# A nanobody against a Flavobacterium methionine sulfoxide reductase

Target, peptide-methionine (S)-S-oxide reductase: MDTTIKKAGFGGGCHWCTEAVFASLKGVVSVAQGWIAGSGENDSFSEGVVIEYDTQTINLQTLIAVHLYTHSATSLHSMRGKYRSAIYTFNDEDIALGESAIAELQNNFEDAIITKVLPFSEFTLSKEEQLNYYYSDTQRPFCETYINPKLRVILKQFADVADDAKLQHLKSMRYI

Starting nanobody: EVQLVESGGGLVQAGGSLRLSCVASGIDLEFDTMAWYRQPPGNERDWVATIRGEFIVYADSVKGRFTVSRDNAKNTLYLQMNSLEPEDTATYYCWDEIRNIWGQGTLVTVSS

In silico complex, binder last:
């Protein structure tokens, strides 16, 4: 029964943005927003999330695809210390799956994907007042400018795993 | 306890510049979302700009003329206002978005 729920970590942008992306997907049952660390040279804390997901509803390969399409996965910009581009794995099997998923997705990107697959080491949850930032008020200027475009990618390219009820406010927007 | 104190307002001629400060205590501005709002005389508060980390959003009416910055060592938020117009006359407030805490405001008057 409990073997259908797995954990994964994701970083690469502001953790409010990353929280909103994963909170908008079917099969993601929880999103913990905070700071996440790998090991070795990646042992510093960086903004990220840890999610729990139902493998019967959504798989790691799809979660990785959503992540790569909703952050600048080919850019080694100067802020990567704060926004390390990574997928954090909680077991050895997911390392191989993560690396394979990135390799397969590379054909969709003109530049090299710089996102790393890293073993999870540590996570620190954000203070309660910072949690659920997007869905506590979707009309904030930050949400409109930096989060909504990512959620539109979900609606356009990942419609089969988009949580329509949560995204209804974006579906009423017209471009005609 | 969180407190926000604005300063730097005053009388300035159209075309001039002014720099507002918002000194924060009880929070670290580096890890919070802050905003500038303004309230023209007799009107509602209007959003001016929002800053979270390195991400900044400006209202269309101030883009290119106003710049938000932060000095983490002084825990101070700034609003640099250039090319001021009489329509910029307002009381300017800084706002902690997460905690919904406002400063008391600083008055900017732009004379024609």
């Amino acid at each position: 029964m409990d073997t259908t729920i797995k954990k994964a970590g994701f970083g690469g942008g502001c953790h409010w943005c990353t929280e909103a992306v994963f909170a908008s997907l079917k099969g993601v049952v929880s999103v913990a927003q905070g700071w996440i660390a790998g090991s070795g040279e990646n042992d510093s804390f960086s903004e990220g999330v840890v999610i729990e997901y139902d493998t019967q509803t959504i798989n790691l390969q799809t979660l990785i695809a959503v992540h790569l399409y909703t952050h600048s996965a080919t850019s080694l910009h100067s802020m990567r210390g704060k926004y390390r581009s990574a997928i954090y794995t909680f077991n050895d099997e997911d390392i191989a799956l993560g690396e394979s998923a990135i390799a397969e997705l590379q054909n969709n990107f003109e530049d090299a994907i710089i996102t790393k697959v890293l073993p999870f080491s540590e996570f620190t949850l954000s203070k309660e007042e910072q949690l659920n930032y997007y869905y506590s008020d979707t009309q904030r200027p930050f949400c409109e400018t930096y989060i909504n475009p990512k959620l539109r990618v979900i609606l356009k390219q990942f419609a089969d795993v988009a949580d329509d009820a949560k995204l209804q406010h974006l579906k009423s927007m017209r471009y005609i | 306890e969180v407190q926000l104190v604005e300063s730097g307002g005053g009388l300035v001629q159209a075309g001039g510049s002014l720099r507002l400060s918002c000194v924060a205590s009880g929070i670290d501005l580096e890890f919070d979302t802050m905003a500038w709002y303004r309230q023209p005389p007799g009107n509602e508060r209007d959003w001016v700009a929002t800053i979270r980390g390195e991400f900044i959003v400006y209202a269309d009416s101030v883009k290119g003329r106003f710049t938000v910055s932060r000095d983490n060592a002084k825990n101070t938020l700034y609003l640099q206002m250039n090319s001021l117009e009489p329509e910029d006359t307002a009381t300017y407030y800084c706002w902690d978005e997460i905690r919904n805490i406002w400063g008391q405001g600083t008055l900017v008057t732009v004379s024609s």

The target site combines aromatic side chains (Trp16, Trp35, Tyr83, Tyr133, Phe142, Tyr146) with Cys14, Met79 and charged residues such as Glu47, Lys82, Glu129 and Arg140. Numbering runs sequentially along each chain and follows no antibody scheme.

All structures and binding effects here are computed, not measured. Each variant is made from the template, the best design so far. Substituted residues always belong to the binder, and the partners they touch to the target.

## 1. Thr33Met and Ile56Thr

In CDR1, Thr33 rests against target Trp16; in CDR2, Ile56 makes a backbone hydrogen bond to Tyr146. With both substitutions, predicted binding is improved, and this variant becomes the template.

Met33 keeps Trp16 and reaches Tyr133 and Phe142, while binder Glu97 and Arg52, respectively, stop packing against those rings. Thr56 retains the backbone bond. Methionine's reach may explain the gain, though neither substitution is tested alone.

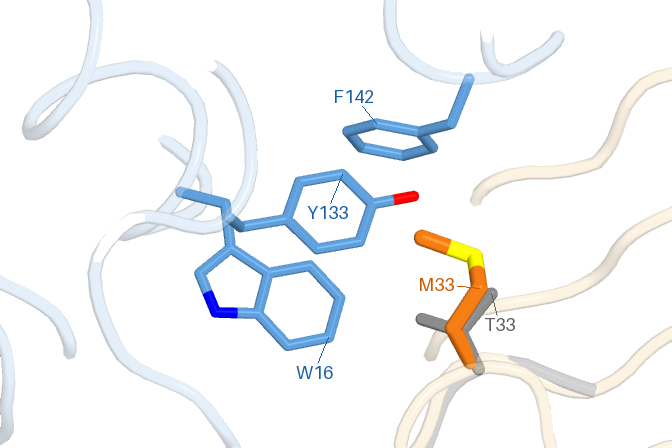
Thr33Met, with the old side chain gray, the new one orange, and target Trp16, Tyr133 and Phe142 blue. The close-ups each come from a single predicted structure, whose polar contacts are dashed; the text goes by what most predictions agree on, which may be fewer bonds.

## 2. Phe31Trp, Glu97Thr and Ile98Val

Phe31 in CDR1 touches Trp35 and makes a backbone hydrogen bond to Gln130. In CDR3, Glu97 bonds to Tyr133 and Arg140, and Ile98 contacts Trp16, Glu129, Gln130 and Tyr133. Consider the three substitutions together, which greatly worsen predicted binding.

The variant cannot be placed reliably on the target, so its contacts are unknown. The template stands.

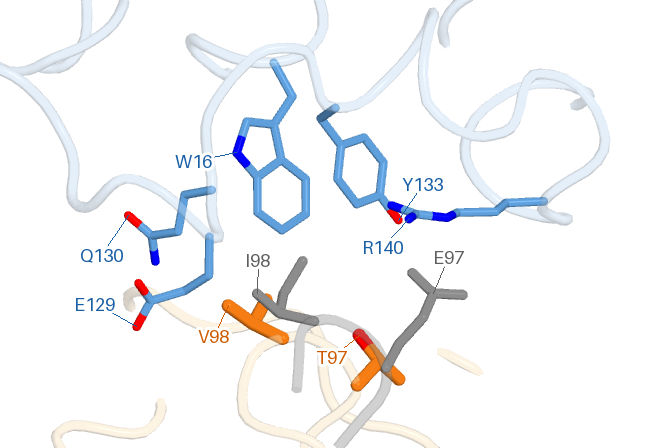
Ile98Val and Glu97Thr with target Trp16, Glu129, Tyr133 and Arg140.

## 3. Gly53Met

Gly53 in CDR2 has no lasting contact with the target. Next to the template, the Gly53Met variant is predicted to bind better, and it is carried forward.

Met53 lies against Lys82 and Tyr83. Covering the lysine's hydrocarbon stem and the tyrosine ring probably outweighs the loss of binder Glu97's salt bridge to Arg140.

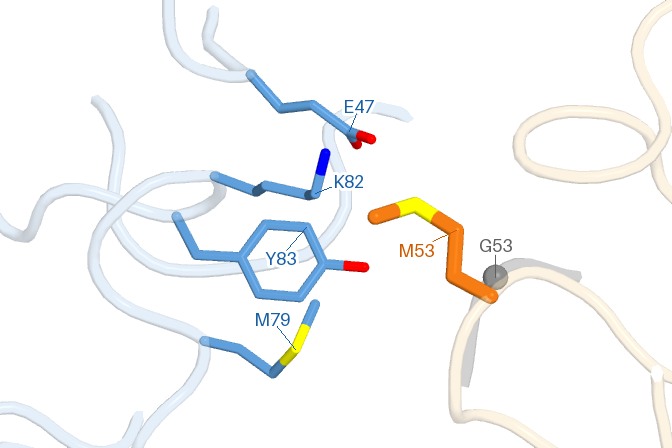
Gly53Met with target Glu47, Met79, Lys82 and Tyr83.

## 4. Phe31Glu and Val57Ala

Phe31 touches Trp35, while Val57 in CDR2 sits against Pro141, Thr145 and Tyr146. For this double variant, predicted affinity declines sharply, and the template is kept.

Glu31 still meets Trp35 and adds a salt bridge to Lys82, but Ala57 reaches only Thr145. Lost nonpolar packing is a plausible cause, to which either substitution could contribute.

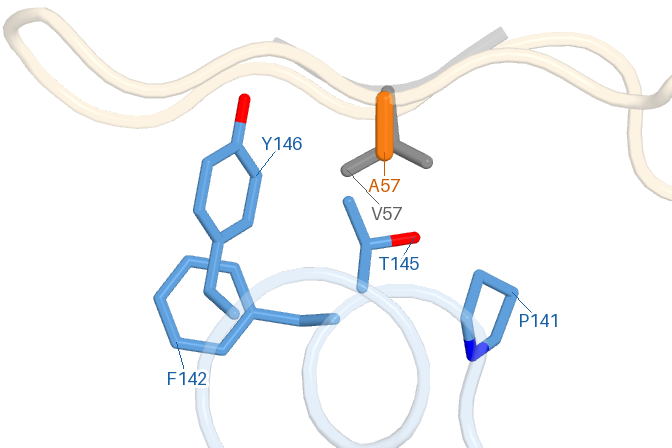
Val57Ala with target Pro141, Phe142, Thr145 and Tyr146.

## 5. Glu54Met and Glu97Asp

Glu54 in CDR2 contacts Met79 and Tyr83, hydrogen-bonding to the latter. Glu97 hydrogen-bonds to Tyr133 and leans on Arg140. Computed binding is weakened relative to the template, so neither substitution is kept.

Met54 preserves the packing but loses the hydrogen bond. Asp97 keeps its partners and gains a salt bridge to Arg140. The missing Tyr83 bond may matter, but the two effects cannot be separated here.

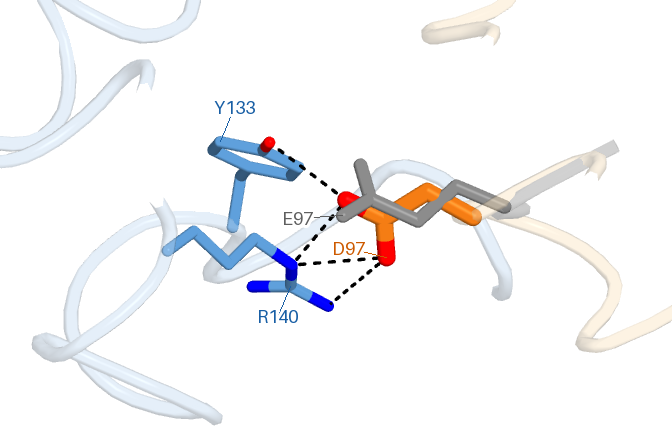
Glu97Asp with target Tyr133 and Arg140.

## 6. Glu97Phe

Glu97 lies against Arg140 and hydrogen-bonds to Tyr133. Consider Glu97Phe, which is predicted to worsen binding severely and is set aside.

No dependable bound structure emerges. A bulky ring presumably cannot replace a carboxylate beside a hydroxyl group and a positive charge.

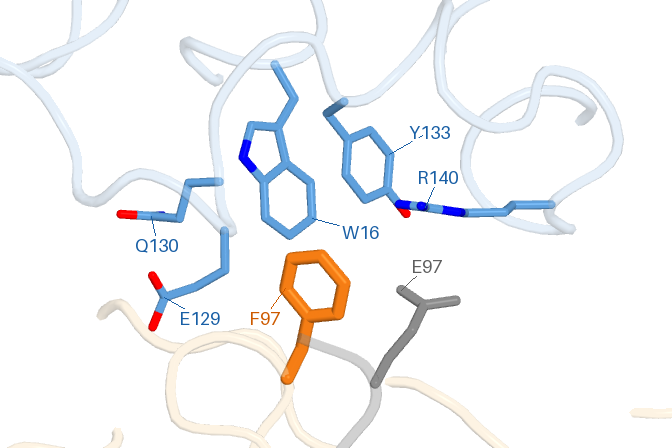
Glu97Phe with target Trp16, Tyr133 and Arg140.

## 7. Asp32Tyr, Met53Leu and Phe55Met

Asp32 in CDR1 only grazes Gln130. In CDR2, Met53 contacts Lys82 and Tyr83, and Phe55 contacts Cys14, Tyr83, Phe142 and Tyr146. Next to the template, this variant is expected to bind better, and it takes the template's place.

Tyr32 hydrogen-bonds to Glu129 and rests on Gln130, Leu53 adds Met79, and Met55 gives up Tyr83. Elsewhere in the binder, Phe31 gains Lys82 packing and a backbone bond to Gln130, Glu97 recovers its salt bridge, and Arg99 is no longer close to the target's like-charged Lys127. The benefit may be shared among these changes.

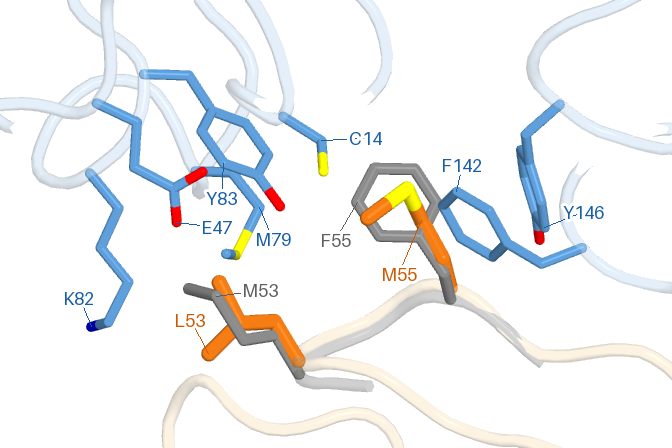
Phe55Met and Met53Leu with target Cys14, Met79, Lys82, Tyr83, Phe142 and Tyr146.

## 8. Tyr32Arg

Tyr32 engages both Glu129 and Gln130. For the Tyr32Arg variant, modelled affinity declines, so tyrosine stays.

Arg32 forms a salt bridge with Glu129 but leaves Gln130. Binder Phe31 loses its backbone bond, and binder Arg99, now against Glu129, again approaches target Lys127. The new charge pair apparently does not repay these costs.

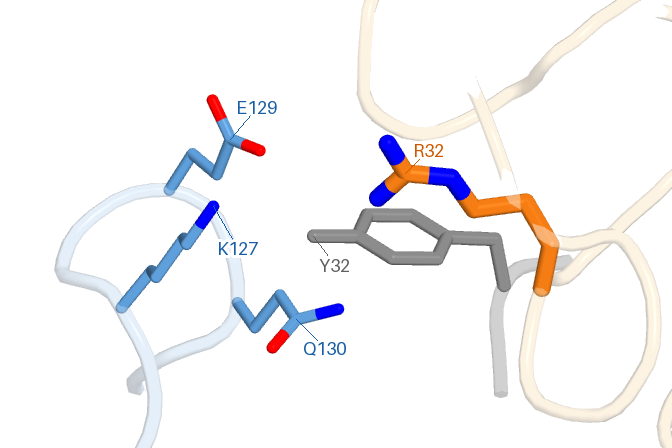
Tyr32Arg with target Lys127, Glu129 and Gln130.

## 9. Tyr32Thr

The same tyrosine, bonded to Glu129 and resting on Gln130, now becomes threonine. Predicted binding is weakened relative to the template, which is retained.

Thr32 loses both partners and merely brushes Trp16, although binder Met33 picks up Tyr133. Threonine seems too short to put its hydroxyl where tyrosine does.

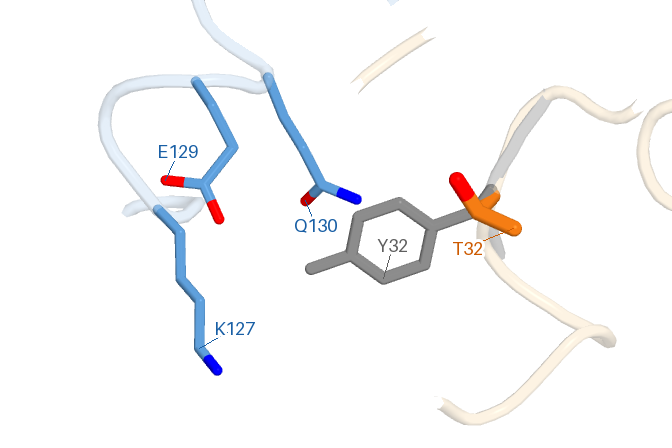
Tyr32Thr with target Lys127, Glu129 and Gln130.

## 10. Met33Phe, Leu53Val and Ile98Leu

Met33 touches Trp16 and Phe142; Leu53 touches Met79, Lys82 and Tyr83; Ile98 touches Trp16, Glu129 and Tyr133. Consider these hydrophobic exchanges, which make computed binding far worse and are not adopted.

Phe33 adds Tyr133, but Val53 scarcely reaches its partners, and Leu98 trades Trp16 and Glu129 for Gln130. Binder Phe31 and Arg52 lose Lys82 and Cys14, respectively. Shape appears to matter beyond hydrophobicity, though no single substitution can be blamed.

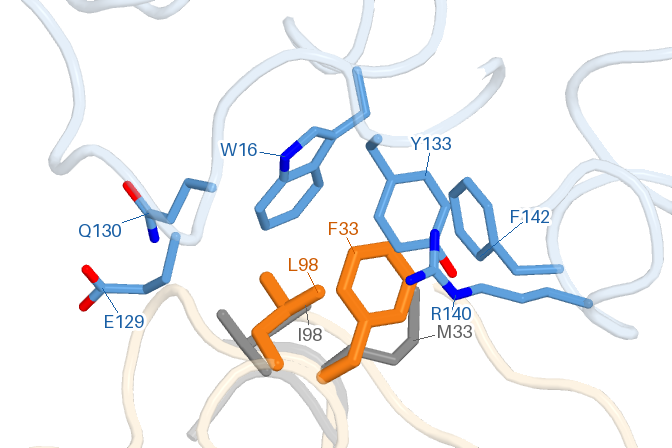
Ile98Leu and Met33Phe with target Trp16, Glu129, Gln130, Tyr133 and Phe142.

## 11. Arg52Leu and Leu53Glu

Arg52 in CDR2 lies against Cys14 and Trp16, hydrogen-bonds to His15 and forms a salt bridge with Glu47. Leu53 covers Met79, Lys82 and Tyr83. For this variant, predicted affinity declines, and the template remains.

Leu52 touches Trp16 and Phe142 but makes no polar bonds. Glu53 pairs with Lys82 yet sits near the negative Glu47. Binder Glu97 also loses its Tyr133 bond, and Phe31 its Lys82 contact. Exchanging attraction to Glu47 for repulsion probably contributes.

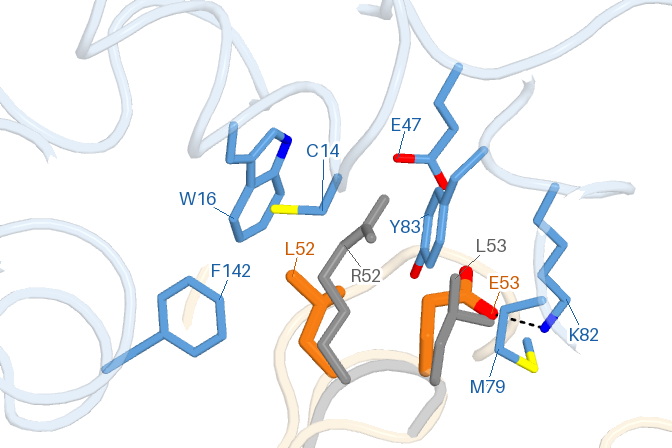
Arg52Leu and Leu53Glu with target Cys14, Trp16, Glu47, Lys82 and Phe142.

## 12. Glu54Leu

Glu54 rests against Met79 and Tyr83 and hydrogen-bonds to the tyrosine. With Glu54Leu, modelled binding is weakened, and glutamate is kept.

Leu54 touches only Met79. As with methionine earlier, the Tyr83 bond disappears, suggesting that this position needs a good hydrogen-bond acceptor.

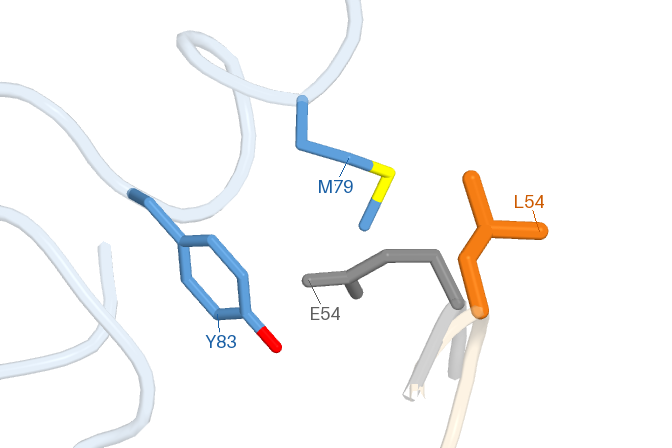
Glu54Leu with target Met79 and Tyr83.

## 13. Met33Leu and Met55Phe

Met33 contacts Trp16 and Phe142, and Met55 contacts Cys14, Phe142 and Tyr146. Next to the template, this variant is predicted to bind much worse, so both methionines stay.

Leu33 adds Tyr133 and Phe55 regains Tyr83, but binder Leu53 loses Met79 and Lys82, and Phe31 also loses Lys82. Less flexible side chains may displace their neighbours, though the contacts do not readily explain so large a drop.

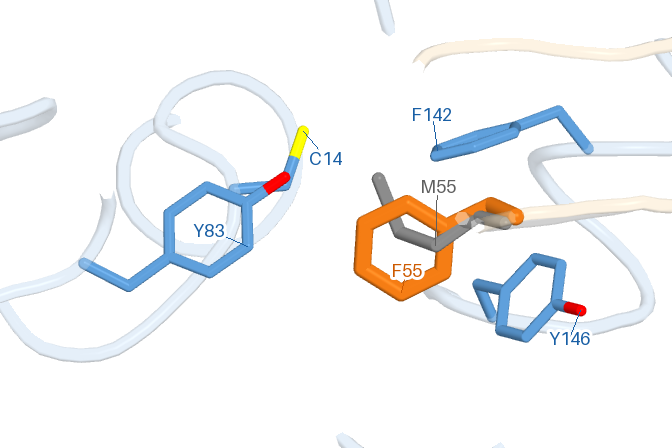
Met55Phe with target Cys14, Tyr83, Phe142 and Tyr146.

## 14. Glu97Asp

Glu97 links Tyr133 and Arg140 through a hydrogen bond and a salt bridge. For Glu97Asp alone, computed affinity declines, leaving the template in place.

Asp97 holds Arg140 but loses Tyr133, and binder Phe31 loses Lys82. Aspartate does bond to Tyr133 in variant 5, so the shorter chain probably makes that bond harder to accommodate without ruling it out.

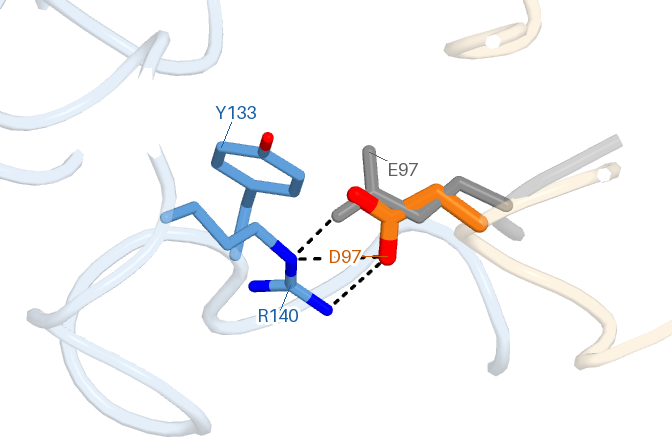
Glu97Asp with target Tyr133 and Arg140.

## 15. Glu30Thr and Val57Arg

Glu30 in CDR1 forms a salt bridge with Lys82, and Val57 fits against Pro141, Thr145 and Tyr146. Consider this pair of substitutions, which greatly worsens predicted binding and is discarded.

The bound arrangement is uncertain. Removing a charge pair and putting a long cation on a largely nonpolar patch could each be costly.

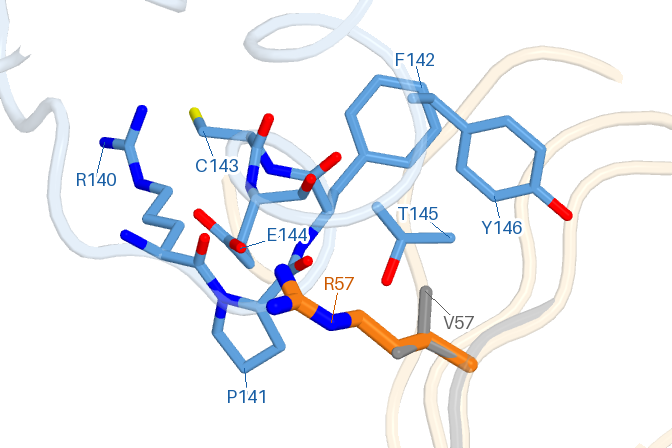
Val57Arg, laid onto the template's pose, with target Arg140, Pro141, Thr145 and Tyr146.

## What the target favors

Variant 7 is the best overall and is predicted to bind far better than the start. It carries Asp32Tyr, Thr33Met, Gly53Leu, Phe55Met and Ile56Thr.

Final design: EVQLVESGGGLVQAGGSLRLSCVASGIDLEFYMMAWYRQPPGNERDWVATIRLEMTVYADSVKGRFTVSRDNAKNTLYLQMNSLEPEDTATYYCWDEIRNIWGQGTLVTVSS

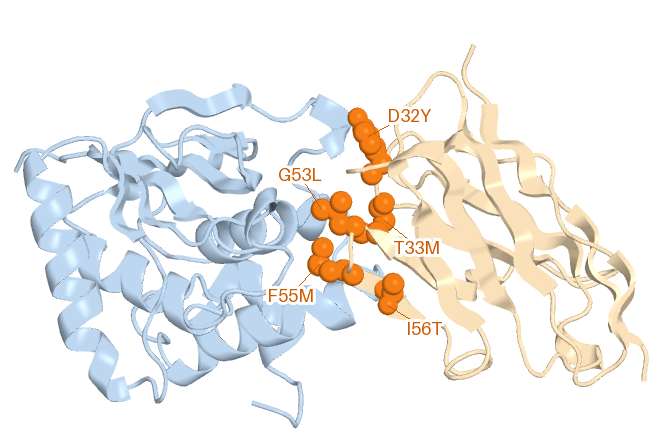
The final complex, with the target pale blue, the binder pale orange and side chains that differ from the start as orange spheres.

The predictions favor well-fitted nonpolar side chains on the target's aromatic surface: Met33 and Ile98 at Trp16, Phe31 at Trp35, Leu53 at Tyr83, and Met55 and Val57 at Tyr146. Most are varied only in combination; the clearest single gain comes from giving position 53 a sizeable hydrophobic side chain.

They also favor polar groups with enough reach. Single substitutions support binder Tyr32 at Glu129 and Gln130, Glu54 at Tyr83, and Glu97 between Tyr133 and Arg140. Grouped substitutions suggest keeping the salt bridges from binder Arg52 to Glu47 and from Glu30 to Lys82.

They disfavor replacing these polar residues with hydrophobic ones and, less certainly, shrinking or charging positions 53 and 57. A new salt bridge or an extra aromatic contact does not ensure better predicted binding when existing contacts are lost with it.